# Nanobody substitutions against a Lachnospiraceae nucleotidyltransferase domain protein

The target is a polymerase beta nucleotidyltransferase domain-containing protein from Lachnospiraceae, possibly just one domain of it. The site centres on a helix near the N-terminus and the loop that follows.

Target sequence: MRTMQLSELQLPERFAKKLRQDMTYLLSYKDIEIKQIILFGSCARGDCKVTSDLDILLITKESIQRQIRGDIASELEEELDQVRTDVVFYSEPIFEQSDSLFIKQVRKDGIIIYNQEGDGGEYHATK

Starting nanobody (VHH): QVQLQESGGGLVQPGGSLRLSCAASGRTSSIVATSWFRQAPGKEREFVAVAVFLRNFIFYADSVQGRFTVSRDDAKNTVYLQMNSLKPEDTAVYYCAIYTRSPHKPLKEYWGQGTQVTVSA

Here is the predicted structure of the unmutated complex.
């Protein structure tokens, strides 16, 4: 499964704009431990059409509460320039052991757009 | 409820540097993220940078990568865009946005009014 920075995705601008908004929201969510965010579906395959949704898989260290999953899903579903984002939730242990057809397809076509191992922790800037 | 004060723009020669500031005042929780956009006359608004401070996730447009740096001074509720090695193509009105956490709600997004940056000999 490939890892790409957002600039490397070559998405149409309105999809890139929505995805930047989603990443800002998700990565600012302090009370969950996000391990990976994976873009999948048509936009990960380079087949992003006018009516396409963004599809992401959110991998967390542990399962998160249903209410929190609902809040996140509702926020990502809100349209920006007619683009909405569908999210699927997995805990890291379940993702690693899954051999479902869905997860096999994600491993084939998915793109890692965030990985905790590479983020270095909270940002602090000197002026 | 939150007001932004943008500053630091101006006229500079090619190769020069400017630092834009975006200071938040009013009822704010901590700034958790910032983004920067720019718009040249007759062109669409263009993405410049985004930073999510909690995760050390920072992303720049290709046209500014390596020349621009986003930072935060949390004590002053201020974010910065340091612009080095400026080119005439960087001439634009620059807009900052900040994002603050709201309890049980999505991030709150606030936009500045814009500050002019002009790069010419």
């Amino acid at each position: 499964m490939r890892t790409m920075q957002l600039s490397e995705l070559q998405l149409p601008e309105r999809f890139a704009k929505k995805l930047r908004q989603d990443m800002t929201y998700l990565l600012s969510y302090k009370d969950i431990e996000i391990k990976q965010i994976i873009l999948f579906g048509s936009c990960a395959r380079g087949d992003c059409k006018v009516t396409s949704d963004l599809d992401i898989l959110l991998i967390t260290k542990e399962s998160i509460q249903r209410q929190i999953r609902g809040d996140i899903a509702s926020e990502l579903e809100e349209e920006l320039d007619q683009v909405r984002t569908d999210v699927v939730f997995y805990s890291e242990p379940i993702f690693e052991q899954s051999d479902s057809l869905f997860i096999k397809q994600v491993r084939k076509d998915g793109i890692i757009i965030y990985n905790q191992e590479g983020d270095g922790g909270e940002y602090h800037a000197t002026k | 409820q939150v007001q932004l004060q943008e500053s630091g723009g101006g006229l500079v020669q090619p190769g020069g540097s400017l630092r834009l500031s975006c200071a938040a005042s009013g009822r704010t929780s901590s700034i958790v993220a910032t983004s920067w956009f720019r718009q040249a006359p007759g062109k669409e608004r263009e993405f410049v940078a985004v930073a999510v401070f909690l995760r050390n996730f920072i992303f720049y447009a290709d046209s500014v990568q390596g020349r621009f740096t986003v930072s935060r001074d949390d004590a002053k509720n201020t974010v910065y865009l340091q612009m080095n090695s400026l080119k005439p193509e960087d001439t634009a009105v620059y807009y900052c946005a900040i994002y603050t956490r709201s309890p049980h709600k999505p991030l709150k997004e606030y936009w500045g009014q814009g500050t002019q940056v002009t790069v010419s000999a």

Nothing here is measured in a lab: all structures and effects come from computational prediction. Residues are numbered sequentially along each chain.

Initially, the binder's CDR2 lies against target Leu6, Ser7 and the stretch from Arg20 to Ile32, while CDR3 meets that stretch and target Glu75. The starting design is the first running best.

## 1. Binder position 107

Tryptophan in place of Leu107, in CDR3, leaves predicted affinity about the same. Leucine rests on target Thr24, Tyr25 and Ser28; the larger ring keeps Thr24 and Tyr25 but loses Ser28. The pose shifts and some CDR2 packing disappears. Leucine stays.

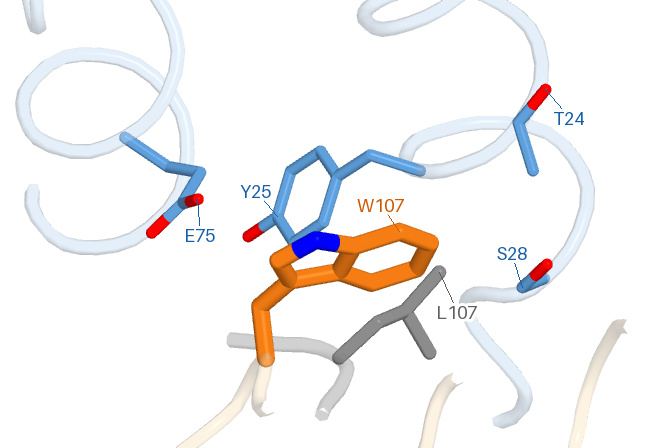
Tryptophan in place of Leu107, with the old side chain gray, the new one orange, and target Thr24, Tyr25, Ser28 and Glu75 blue. The close-ups each come from a single predicted structure, whose polar contacts are dashed; a bond that most other predictions lack is treated as absent in the text.

## 2. Binder positions 53, 54 and 57

Together, leucine in place of Phe53, asparagine in place of Leu54 and aspartate in place of Phe57 are predicted to diminish binding greatly. This CDR2 variant cannot be placed reliably on the target and is dropped. Beforehand, binder Phe53 has no lasting contact, Leu54 touches target Ser28 and Lys30, and Phe57 covers target Leu6, Met23 and Leu27. Polar groups may suit this hydrophobic patch poorly, but no single substitution can be blamed.

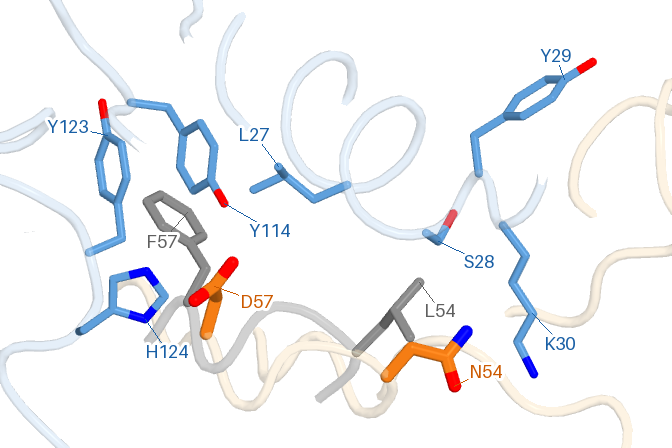
Asparagine in place of Leu54 and aspartate in place of Phe57, with target Leu27, Ser28, Lys30 and Tyr114.

## 3. Binder position 101

With methionine in place of Arg101, in CDR3, predicted affinity increases greatly. Arginine touches only target Tyr29, whereas methionine also reaches Tyr25 and Ser28. A flexible, uncharged chain probably fits against these tyrosines without the cost of burying a charge. Binder Asp62 and His104 gain hydrogen bonds to target Ser7 and Asp71, respectively. This becomes the running best.

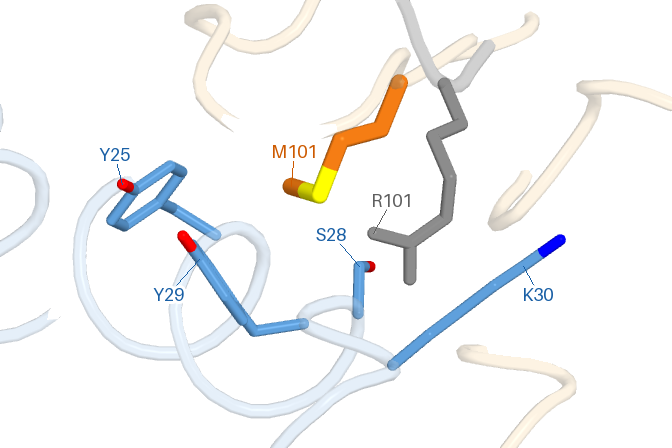
Methionine in place of Arg101, with target Tyr25, Ser28 and Tyr29.

## 4. Binder position 58

Threonine in place of Ile58, in CDR2, makes little difference to predicted affinity. Packing against target Tyr123 gives way to contact with Glu122, including a hydrogen bond between backbones. The exchange appears even, and isoleucine stays.

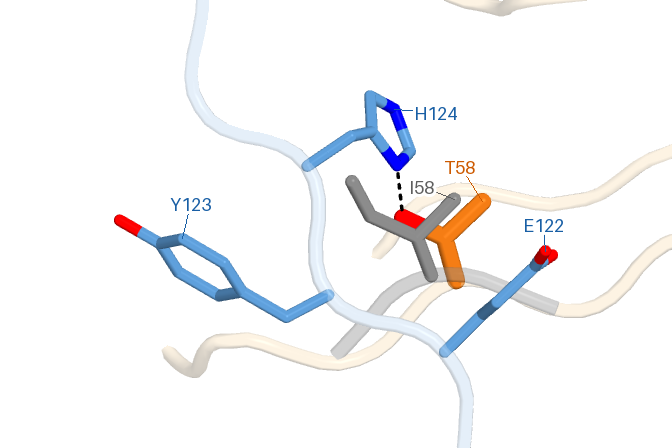
Threonine in place of Ile58, with target Glu122, Tyr123 and His124.

## 5. Binder position 53

On its own, leucine in place of Phe53 leaves predicted affinity essentially unchanged and is not kept. In the running best, phenylalanine touches target Tyr123; leucine finds no stable partner. This tolerance suggests that variant 2 suffers from its other substitutions, although the background now differs.

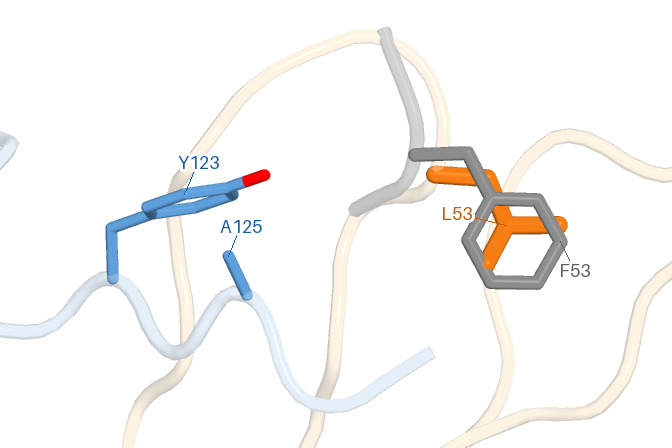
Leucine in place of Phe53, with target Tyr123 and Ala125.

## 6. Binder position 52

Tyrosine in place of Val52, in CDR2, is predicted to diminish binding. Valine sits against target Thr24, Leu27 and Ser28. Tyrosine trades Ser28 for Met23, and binder Arg55 loses contact with target Ile34. The ring may be too bulky for this spot on the helix, and valine remains.

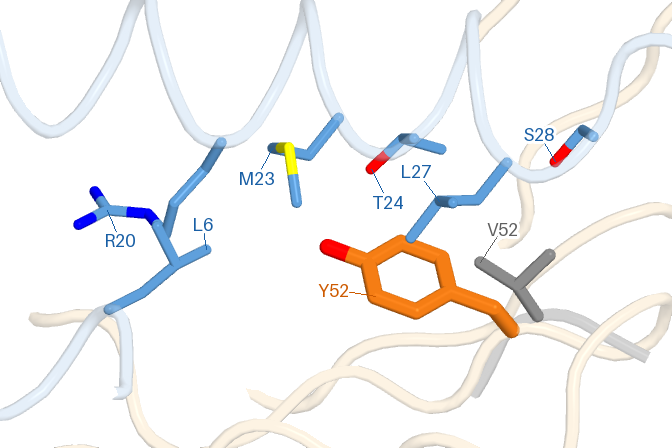
Tyrosine in place of Val52, with target Met23, Thr24, Leu27 and Ser28.

## 7. Binder position 52

Predicted affinity increases with isoleucine in place of Val52. It keeps target Thr24 and Leu27 while losing Ser28, and binder Phe57 and His104 gain packing against target Tyr114 and Asp71, respectively. One extra carbon may fill the space more snugly than either valine or a ring. This is the new running best.

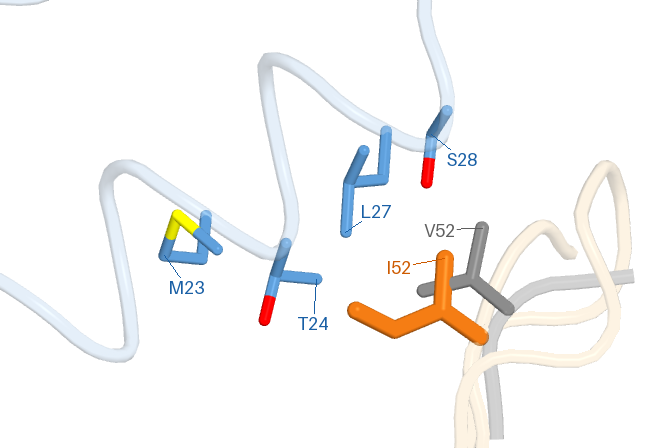
Isoleucine in place of Val52, with target Thr24, Leu27 and Ser28.

## 8. Binder position 55

With asparagine in place of Arg55, in CDR2, predicted affinity decreases. Arginine hydrogen-bonds to the backbone of target Leu27, Tyr29 and Ile32 and lies against Leu27 and Ile34. Asparagine retains only the Leu27 bond, probably lacking the reach to span the carbonyls at the helix end. Arginine stays.

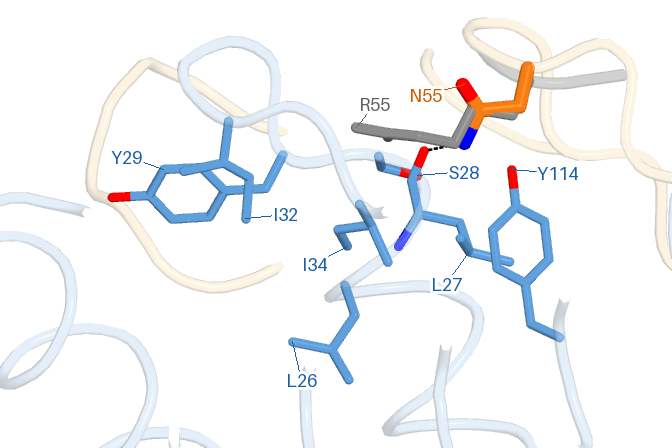
Asparagine in place of Arg55, with target Leu27, Tyr29, Ile32 and Ile34.

## 9. Binder position 32

Predicted affinity holds steady with alanine in place of Val32, in CDR1. Valine rests on target Ser28, which alanine only grazes, so this contact seems to contribute little. Binder His104 also moves from target Asp71 to Tyr29 and Ile68. The substitution is not kept.

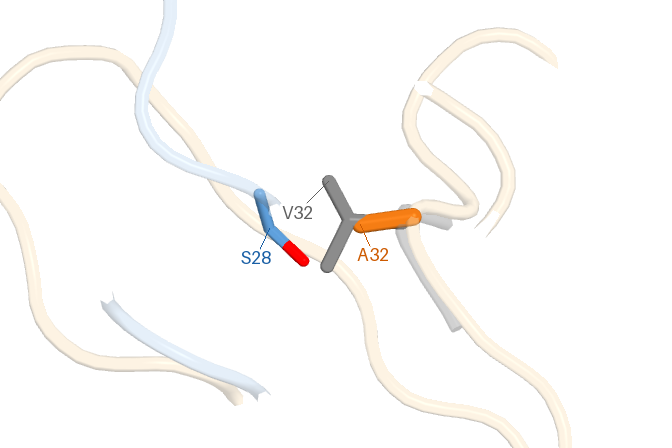
Alanine in place of Val32, with target Ser28.

## 10. Binder positions 102, 106 and 109

Threonine in place of Ser102, arginine in place of Pro106 and glutamine in place of Glu109, all in CDR3, are together predicted to boost binding. Binder positions 102 and 109 have no consistent target contact before or after. Proline merely brushes target Glu75, whereas arginine forms salt bridges with Glu75 and Glu78 and a hydrogen bond to Ser74.

The pose shifts: binder His104 leaves target Asp71, while binder Lys105 meets target Tyr25, Tyr29 and Asp71. Charge pairing is a plausible explanation, but no substitution is tested alone. All three enter the running best.

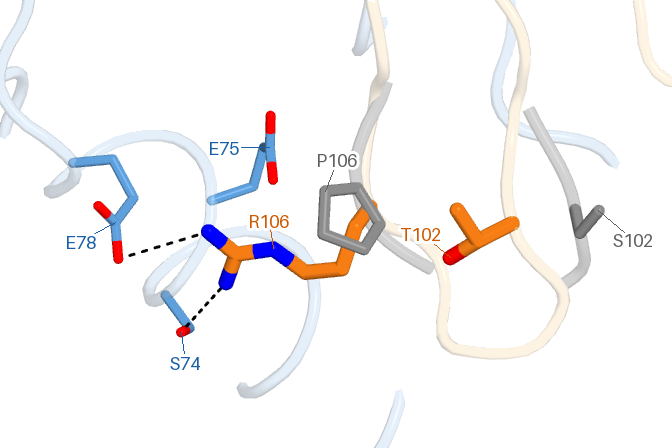
Arginine in place of Pro106 and threonine in place of Ser102, with target Ser74, Glu75 and Glu78.

## 11. Binder position 57

Serine in place of Phe57 has little effect on predicted affinity. The ring now lies against target Leu27, Tyr114 and Gly121, whereas serine touches only Tyr123. Binder Phe59 picks up target Leu27, perhaps compensating. The running best is unchanged.

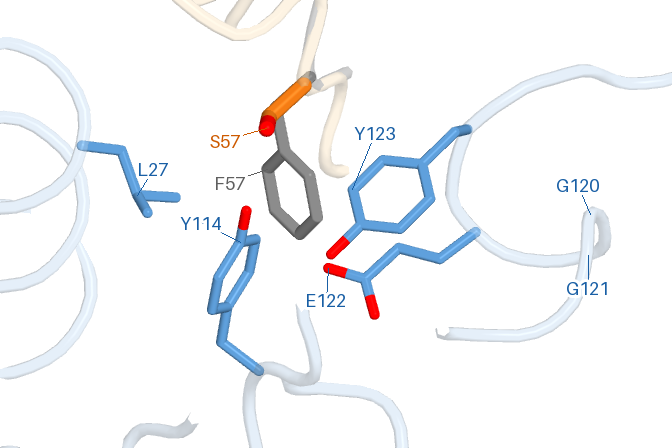
Serine in place of Phe57, with target Leu27, Tyr114, Gly121 and Tyr123.

## 12. Binder position 107

Phenylalanine in place of Leu107 is predicted to diminish binding and is dropped. It keeps target Thr24 and Tyr25 and adds packing against Gln21 and Glu75, but leucine's backbone hydrogen bond to Glu75 disappears, as does the bond from binder Lys105 to target Tyr25. Since tryptophan is tolerated in the starting design, the likely problem is disturbance of the rearranged CDR3, rather than size alone.

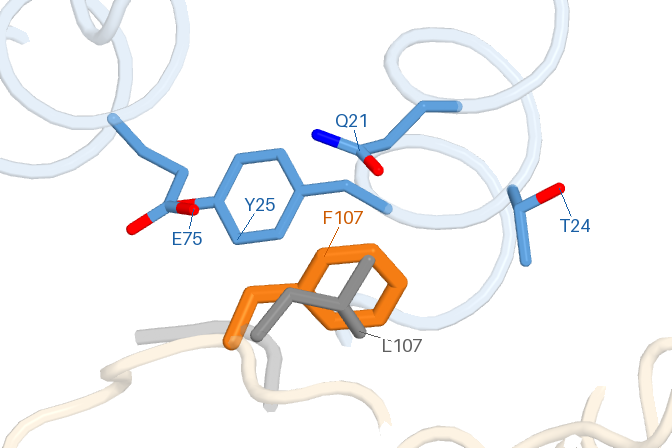
Phenylalanine in place of Leu107, with target Gln21, Thr24, Tyr25 and Glu75.

## 13. Binder position 56

With glutamate in place of Asn56, in CDR2, predicted affinity stays about level. Asparagine touches target Tyr123, while glutamate makes no persistent contact, suggesting that this pairing is dispensable. Asparagine is retained.

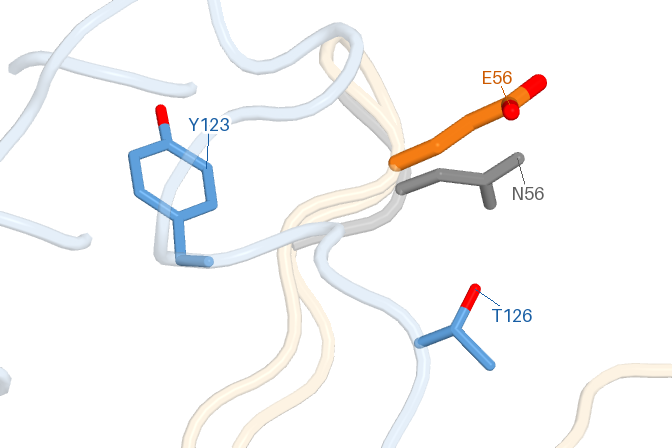
Glutamate in place of Asn56, with target Tyr123 and Thr126.

## 14. Binder position 58

Lysine in place of Ile58 is predicted to leave binding much as it is. Isoleucine by now only skims target Glu122 and Tyr123, and lysine engages neither steadily. As with threonine, the position appears permissive, and isoleucine stays.

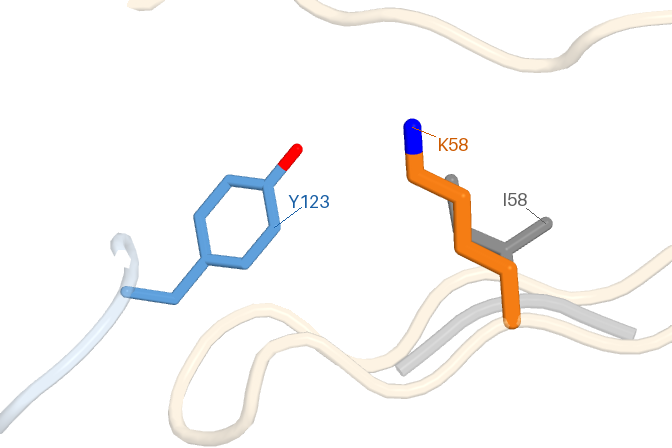
Lysine in place of Ile58, with target Tyr123.

## 15. Binder position 57

Valine in place of Phe57 is predicted to boost binding. It keeps target Leu27 but gives up Tyr114 and Gly121, while binder Phe59 moves from target Arg20 onto Met23 and Leu27. A smaller side chain may make room for that neighbour, and valine, unlike serine, preserves its own hydrophobic contact with target Leu27. This becomes the running best.

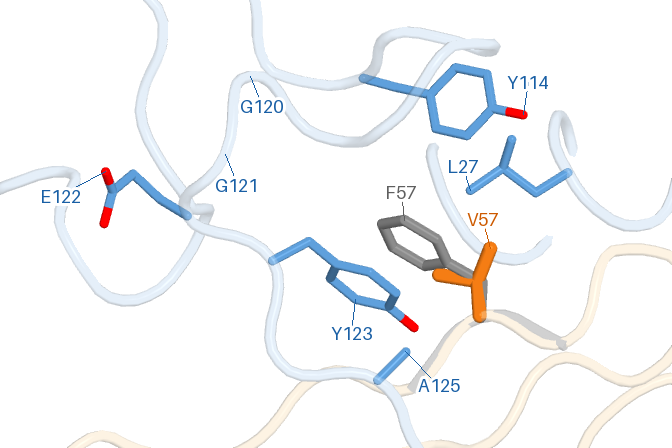
Valine in place of Phe57, with target Leu27, Tyr114 and Gly121.

## 16. Binder position 32

Leucine in place of Val32 brings no clear change in predicted affinity. Both touch target Ser28, though binder Asp62 loses target Ser7. Alongside alanine, this suggests that size matters little here. Valine stays.

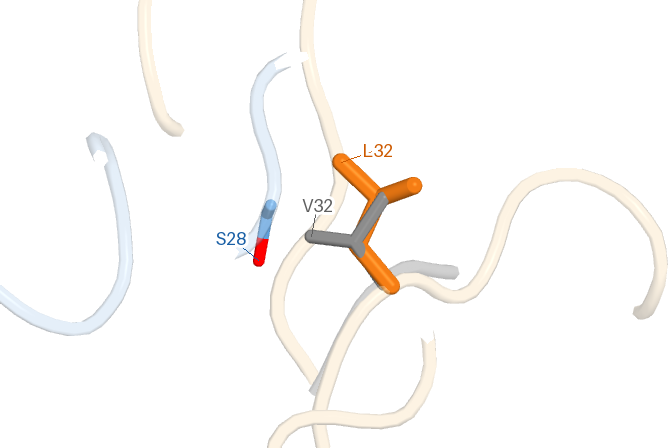
Leucine in place of Val32, with target Ser28.

## 17. Binder position 105

Predicted affinity is similar with glutamine in place of Lys105, in CDR3. Both hydrogen-bond through their backbone to target Tyr25 and lie against Tyr29 and Asp71, so the positive charge seems unnecessary. Lysine is kept.

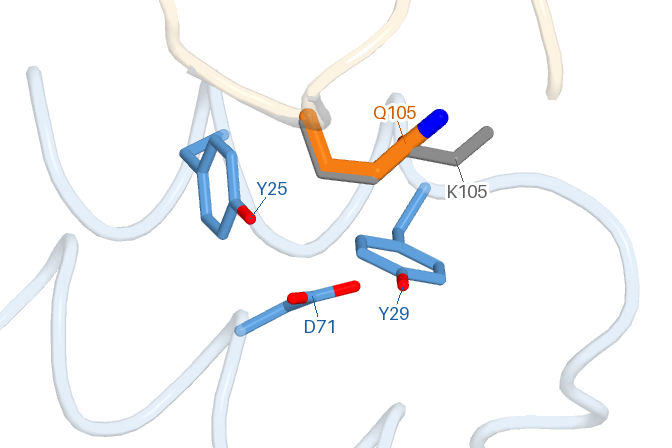
Glutamine in place of Lys105, with target Tyr25, Tyr29 and Asp71.

## 18. Binder position 59

Valine in place of Phe59, in CDR2, leaves predicted affinity roughly unchanged and is not adopted. It gives up target Leu6, Met23 and Leu27, keeps Tyr123 and adds Glu122. New backbone hydrogen bonds between binder Asn56 and target Thr126 may compensate, but the contacts do not fully explain the tolerance.

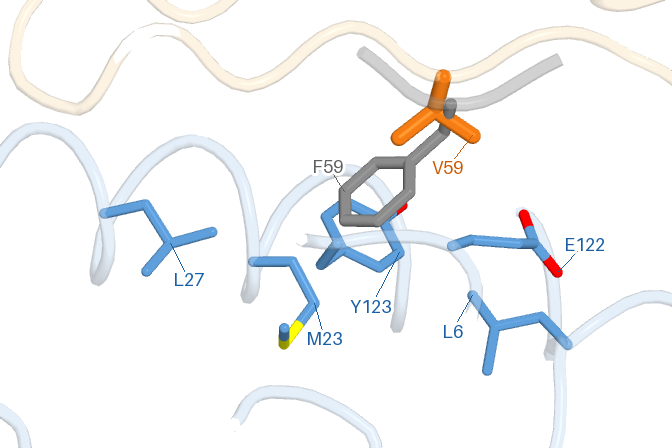
Valine in place of Phe59, with target Leu6, Met23, Leu27, Glu122 and Tyr123.

## The overall best design

Variant 15 is the overall best, with a confidently modelled interface and a large increase in predicted affinity over the start. Its substitutions give it Ile52, Val57, Met101, Thr102, Arg106 and Gln109.

Final sequence: QVQLQESGGGLVQPGGSLRLSCAASGRTSSIVATSWFRQAPGKEREFVAVAIFLRNVIFYADSVQGRFTVSRDDAKNTVYLQMNSLKPEDTAVYYCAIYTMTPHKRLKQYWGQGTQVTVSA

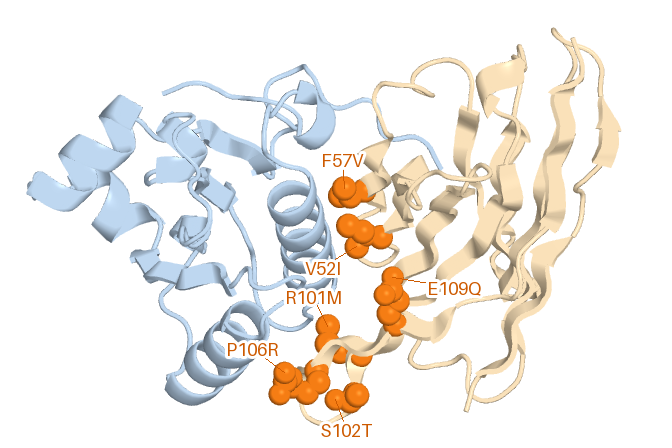
The final complex, with the target pale blue, the binder pale orange, and side chains that differ from the start as orange spheres.

## What this target wants

The predictions favor moderately sized hydrophobic side chains along the target helix: binder Met101 against target Tyr25 and Ser28, Ile52 against target Thr24 and Leu27, Val57 against target Leu27, and Leu107 against target Thr24 and Tyr25.

Around that core, they favor binder Arg55, which reaches the target backbone at the helix end. Binder Arg106 complements target Glu75 and Glu78, although its support comes only from a combined variant. Binder positions 32, 53, 56, 58, 59 and 105 tolerate the individual substitutions tried.

The predictions argue against arginine at binder position 101, tyrosine at 52, asparagine at 55, phenylalanine at 107 in the rearranged CDR3, and the combination of Leu53, Asn54 and Asp57.